Interviewer: A glutamate on a helix of guanyl-specific ribonuclease St, from Saccharopolyspora erythraea, presents its charge to our nanobody.

The target is: EAPCGDTSGFEQVRLADLPPEATDTYELIEKGGPYPYPEDGTVFENREGILPDCAEGYYHEYTVKTPSGDDRGARRFVVGDGGEYFYTEDHYESFRLTIVN

The starting binder, our first parent, is: EVQLLESGGGEVQPGGSLRLSCAASGFTSGLLLLSWYRQAPGKQREWVSTIIRSGITYYAESVKGRFTISRDNAKNTLYLQMSSLRAEDTAVYYCAKTVYGVDVDGNLVLTAEYWGQGTLVTVKP

In silico complex, binder last:
């Protein structure tokens, strides 16, 4: 069970089934950077409440690169202090909970 | 490569105290979730305690009030301070880096991605 909120309502996806850039970003997050974008590692406020409602500063956002683009694209991990990796490919409009194994 | 190495196990009398350490290497500061597990002879490995990077702690009911988990992020070291030890605390204690995974029934659970080798704690009868 997550330390903060109920994740049971989220579709699950294995890390290995996401684009390979998601694994690259996972590995950067696990080692603490360095990150390619200044926005990486900043607090995600969860203003729309799509993720479980947790304490201020519980979620941090990280860019998952989209190949062939010069900008950040729409792919992100939002990572909770409890170790939840939420993946979005639509710029925070929906999330799937990432399973690492 | 992640490596976890436990130390500090030994023999203690009932009611005694012991402090376990786990040195984590292969990361700089990326460990979000660190846990202690234990396995008594003939039993399944059981979760003991978890600490997240920000310092919030969680405990199994059987150890609550007696054990304290802590971490030193600068040293990448996890600790378990054990007090009021009882015979049923006798076990090999394992440090683990935990992640979300699924159990054999398909349920979402925290599971260990990496394990240490274990350190034996014996509480004498």
């Amino acid at each position: 069970e997550a330390p903060c909120g109920d994740t049971s309502g989220f579709e699950q996806v294995r890390l290995a089934d996401l684009p390979p850039e998601a694994t690259d970003t996972y590995e950067l997050i696990e080692k603490g950077g360095p990150y390619p974008y200044p926005e990486d590692g900043t607090v995600f406020e969860n203003r729309e409440g799509i993720l479980p409602d947790c304490a201020e500063g519980y979620y941090h956002e990280y860019t998952v690169k989209t190949p062939s683009g010069d900008d950040r694209g729409a792919r992100r991990f939002v990572v909770g202090d409890g170790g939840e990796y939420f993946y979005t490919e639509d710029h925070y409009e929906s999330f799937r909970l990432t399973i690492v194994n | 490569e992640v490596q976890l190495l436990e130390s500090g196990g030994g023999e203690v009398q009932p009611g005694g105290s012991l402090r376990l350490s786990c040195a984590a290497s292969g990361f700089t500061s990326g460990l979000l979730l660190l846990s202690w597990y234990r396995q008594a002879p003939g039993k399944q490995r059981e979760w003991v305690s978890t600490i997240i990077r920000s310092g919030i702690t969680y405990y199994a009911e059987s150890v609550k009030g007696r054990f304290t988990i802590s971490r030193d992020n600068a040293k990448n070291t996890l600790y378990l301070q054990m007090s009021s030890l009882r015979a049923e605390d006798t076990a090999v204690y394992y440090c683990a880096k935990t992640v979300y995974g699924v159990d054999v029934d398909g349920n979402l659970v925290l599971t260990a991605e990496y394990w240490g080798q274990g350190t034996l704690v014996t509480v004498k009868p």

How do they meet?

Designer: Every structure and binding outcome here is a computational estimate, not a measurement. Numbering runs sequentially along each chain. That glutamate, target Glu30, pairs with binder Lys97 and touches binder Phe27. The binder's CDR1 and CDR2 loops cover the target's Asp81 to Gly83 turn, while CDR3 lies along target Leu97 to Val100.

Interviewer: If the binder takes I52R, Y100F and G101D, does binding suffer?

Designer: Yes, severely, in the prediction. In the parent, Ile52 rests on target Asp81 and Gly82, and Tyr100 on target Gly83 and Glu84, while Gly101 grazes the target's tail. The mutant has no reliable placement, so blame is hard to assign.

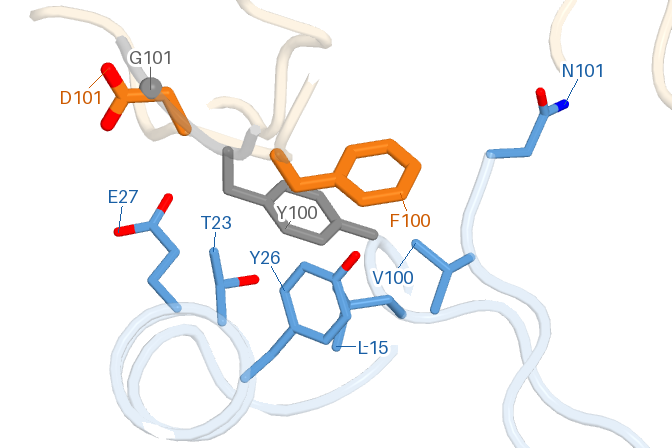
Y100F and G101D near target Tyr26, Val100 and Asn101, with the parent overlaid on the mutant's pose, old side chains gray, new ones orange and target residues blue. Throughout, dashed lines are the polar contacts of just the one model drawn; the text counts only contacts that most of the models share.

Interviewer: How does a mutant with F27R, K97N and Y100M rank?

Designer: Far below the parent in predicted binding, with no trustworthy pose. Phe27 and Lys97 both meet target Glu30 in the parent, and neutral asparagine cannot keep the salt bridge. That may matter, as may losing the ring at binder position 100.

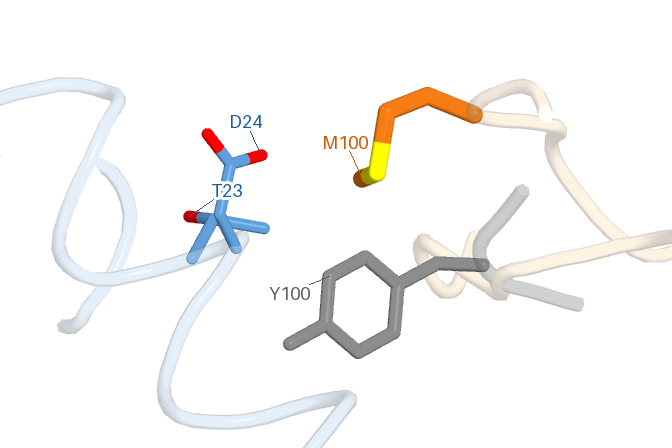
Y100M near target Thr23 and Asp24, with the parent overlaid.

Interviewer: Do F27R, Y58I and L110N make it bind more tightly?

Designer: No, modelled binding is much weaker, and the pose uncertain. Isoleucine cannot reproduce Tyr58's hydrogen bond to the backbone of target Pro3, and Phe27's ring is gone again. The parent's Leu110 only brushes target Glu1.

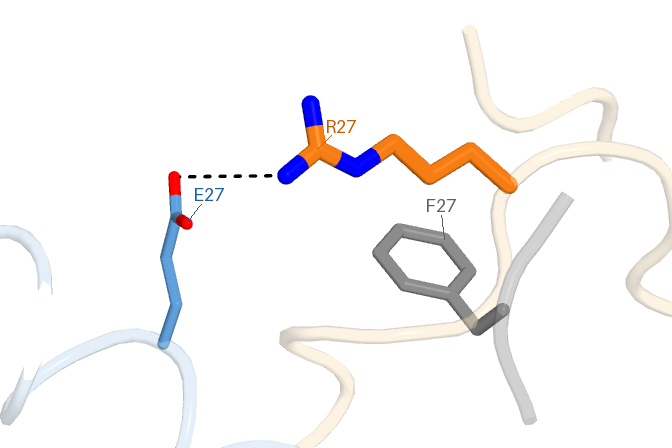
F27R near target Glu27, with the parent overlaid.

Interviewer: Does binding survive T98V and G101L intact?

Designer: No, it is predicted to weaken sharply. In CDR3, Thr98 has no lasting target contact and Gly101 hardly any, so contacts don't explain why the mutant fails to settle. Perhaps the loop needs glycine's backbone freedom.

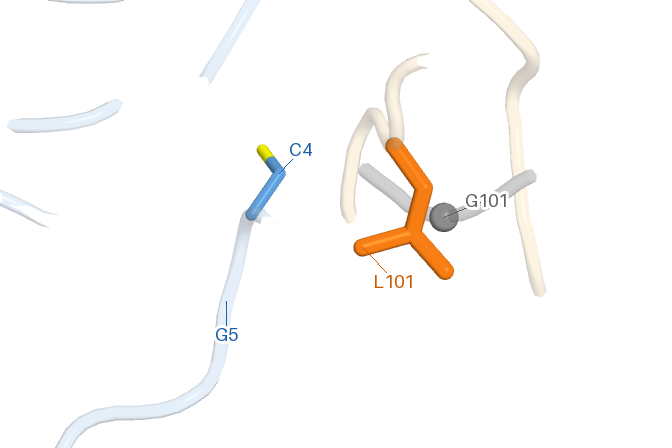
G101L near target Cys4 and Gly5, with the parent overlaid.

Interviewer: Suppose we swap in L32N and G101L. Is that an upgrade?

Designer: No, a large predicted downgrade, without a dependable pose. In CDR1, Leu32 lies against target Val79, Gly83 and Tyr85, and asparagine makes that spot polar. But G101L is present again, so L32N cannot be judged separately.

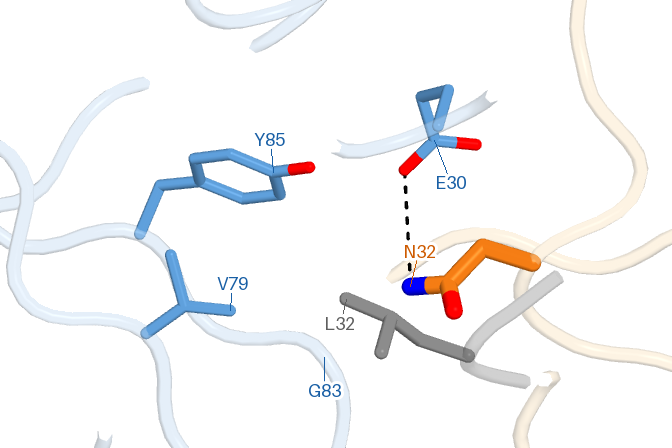
L32N with target Glu30, Val79, Gly83 and Tyr85.

Interviewer: Would binding suffer with K97N and V102D?

Designer: Yes, computed binding drops steeply and the placement becomes unclear. Binder position 97 loses the charge that pairs with target Glu30. Val102, which skims target Gln12, Ile99 and Asn101, becomes an acid, possibly unwelcome on this acidic target.

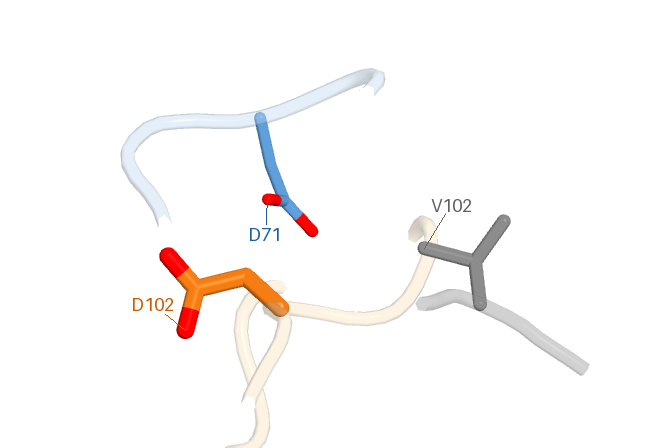
V102D near target Asp71, with the parent overlaid.

Interviewer: Where do Y100F and V102R rank together?

Designer: Far below the parent, by prediction. One removes a hydroxyl from the ring on target Gly83 and Glu84; the other puts a long, charged chain where valine approaches target Ile99. No credible pose shows which matters.

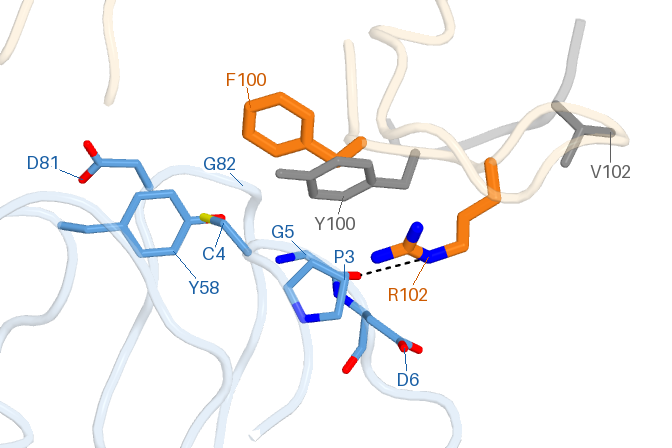
Y100F and V102R near target Pro3 to Asp6, Asp81 and Gly82, with the parent overlaid.

Interviewer: Do S54N and Y100F tighten binding?

Designer: No, predicted binding is essentially unchanged, so the parent stays. Asn54 touches target Asp81 as serine does. Phe100 keeps target Gly83 and Glu84 and adds Ala2, but lacks the backbone hydrogen bond to target Val100. Elsewhere, binder Arg53 gains a salt bridge to target Glu30, while binder Leu32 and Ile52 shed some packing. The hydroxyl seems dispensable, casting suspicion on Y100F's earlier companions.

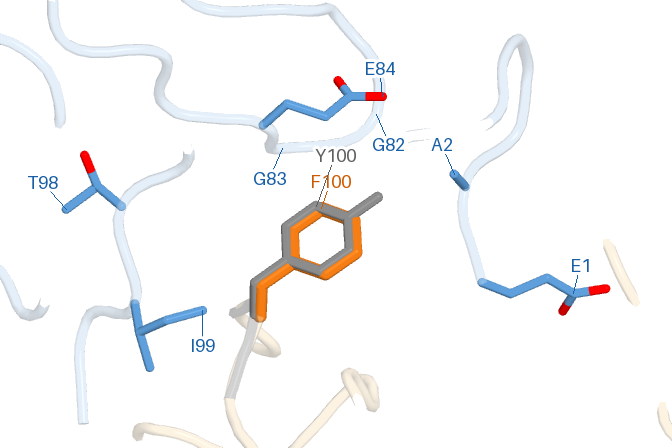
Y100F with target Ala2, Gly83 and Glu84.

Interviewer: Does binding come through I52K and L108S intact?

Designer: No, it weakens greatly in the model, with no settled pose. Serine probably cannot replace Leu108's nonpolar contact with target Leu97. Lysine might look a natural partner for target Asp81, which Ile52 touches, but its charge does not rescue this mutant.

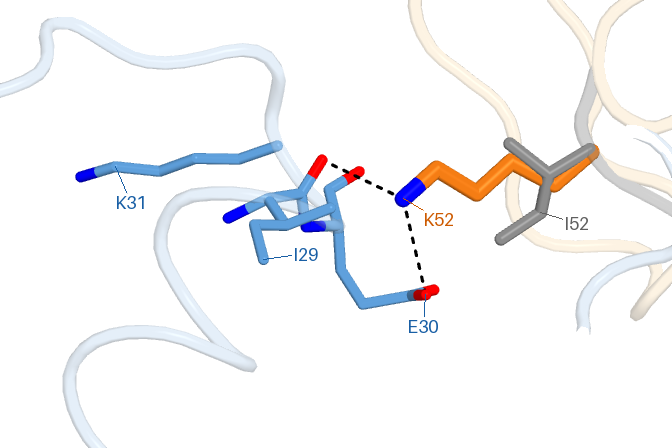
I52K near target Ile29, Glu30 and Lys31, with the parent overlaid.

Interviewer: Would I52W with Y100V be an upgrade?

Designer: No, a steep computed downgrade. Tryptophan may be too bulky for Ile52's place against target Asp81 and Gly82, and valine offers no flat ring to lay over target Gly83. With the pose unresolved, both are inferences.

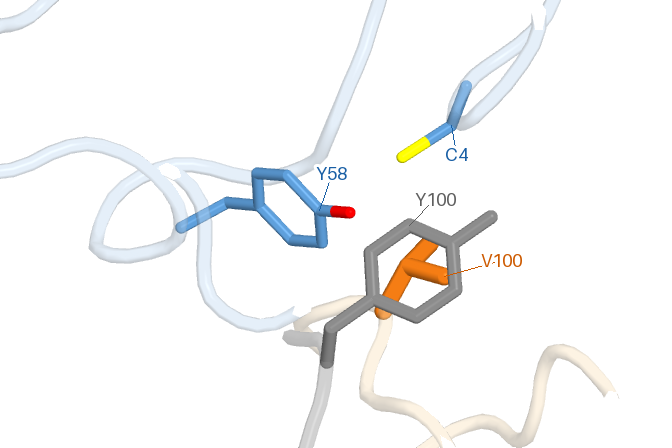
Y100V near target Cys4 and Tyr58, with the parent overlaid.

Interviewer: If G30Y and S54R go in, does binding suffer?

Designer: Yes, it is expected to, though less drastically. Binder Gly30 sits lightly by target Ile29, Glu30 and Gly32, and binder Ser54 against target Asp81. Large replacements could crowd these spots, but the mutant's placement is doubtful.

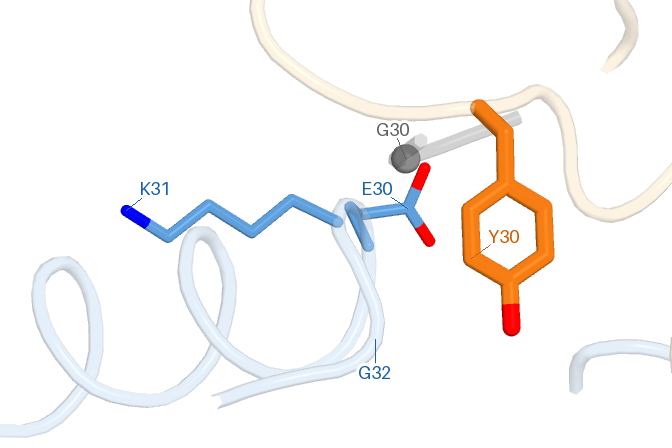
G30Y near target Glu30, Lys31 and Gly32, with the parent overlaid.

Interviewer: How does the S29L, I52T and L108P mutant rank?

Designer: Above the parent in predicted binding, so it becomes the parent. Thr52 gives up isoleucine's contact with target Gly82 but hydrogen-bonds to Asp81, a good match for a small hydroxyl side chain. Pro108 keeps target Leu97 and adds Gln12. Leu29 makes no consistent contact, where serine grazes target Lys31 and Gly32. Binder Leu32 also shifts from target Gly83 and Tyr85 to Glu30. No substitution can take sole credit.

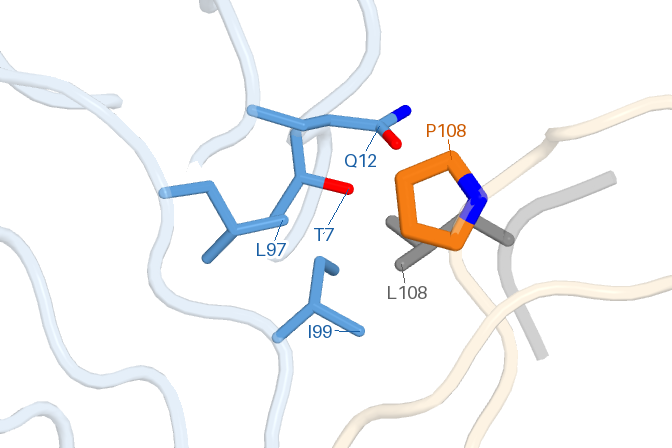
L108P with target Thr7, Gln12, Leu97 and Ile99.

Interviewer: Does this parent bind more tightly with S54N and G101L?

Designer: No, predicted binding is far weaker, with no convincing pose. The parent's Ser54 now hydrogen-bonds to target Asp81 through both side chain and backbone, which asparagine might disturb. And binder Gly101, just reaching target Ile99 and Asn101, is again replaced.

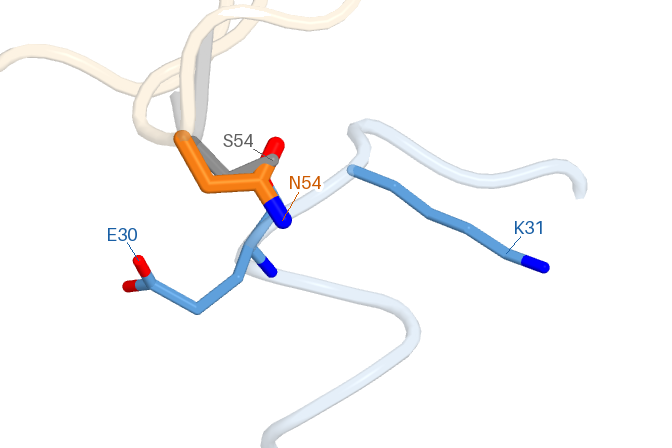
S54N near target Glu30 and Lys31, with the parent overlaid.

Interviewer: Does binding survive L32N and V102L?

Designer: Yes, and it is predicted to improve greatly, so both carry forward. Where Leu32 merely leans on target Glu30, Asn32 hydrogen-bonds to its backbone. Leu102 keeps valine's contact with target Ile99, perhaps fitting more snugly. Their shares are inseparable, but L32N's earlier failure may reflect G101L or the different parent.

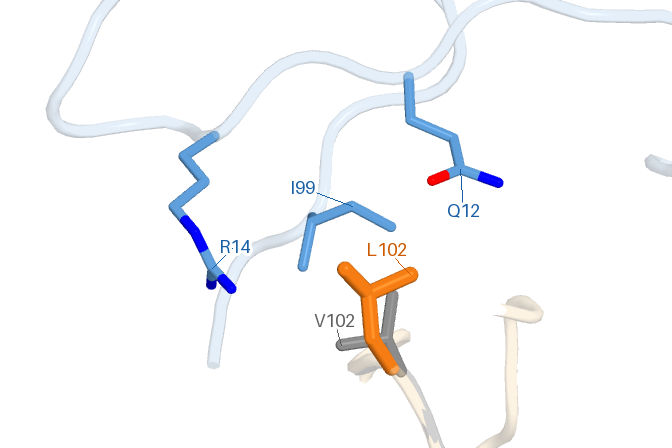
V102L with target Gln12, Arg14 and Ile99.

Interviewer: Suppose we add L34M and P108V. An upgrade?

Designer: Yes, a predicted upgrade, and both are kept. Val108 meets target Gln12 and Leu97 as proline does, and Met34, like leucine, has no persistent target contact. Binder Glu113 gains packing on target Val100, while binder Tyr100 and Thr111 lose contacts with target Asn101. These shifts don't clearly explain the gain.

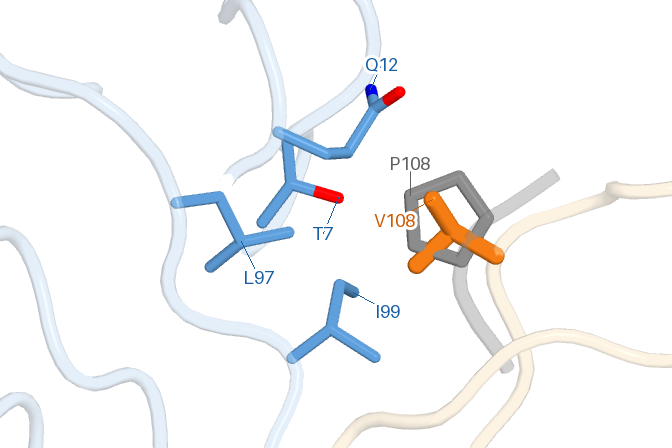
P108V with target Thr7, Gln12, Leu97 and Ile99.

Interviewer: Which design is best overall?

Designer: This one, carrying S29L, L32N, L34M, I52T, V102L and L108V. Its predicted binding is far better than the starting design's, and its interface is confidently modelled.

Its sequence is: EVQLLESGGGEVQPGGSLRLSCAASGFTLGLNLMSWYRQAPGKQREWVSTITRSGITYYAESVKGRFTISRDNAKNTLYLQMSSLRAEDTAVYYCAKTVYGLDVDGNVVLTAEYWGQGTLVTVKP

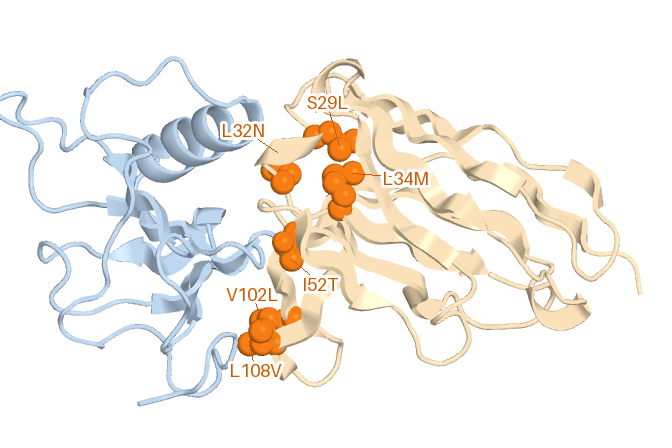
The final complex, with the target pale blue, the binder pale orange and side chains that differ from the start as orange spheres.

Interviewer: So what does this target want from a binder?

Designer: The predictions favor polar partners at the target's helix: binder Lys97 and Asn32 for Glu30, and binder Glu113 for Tyr26, with binder Phe27 packed alongside. At target Asp81 they favor small hydrogen-bond donors, binder Thr52 and Ser54. In CDR3 they favor an aromatic ring at position 100, over target Gly83 and Glu84, and nonpolar side chains at 102 and 108, against target Ile99 and Leu97.

They disfavor mutants that replace binder Gly101 or Lys97, put long or bulky residues at 52, or add charge at 102. Since substitutions always come in groups here, each preference remains an inference.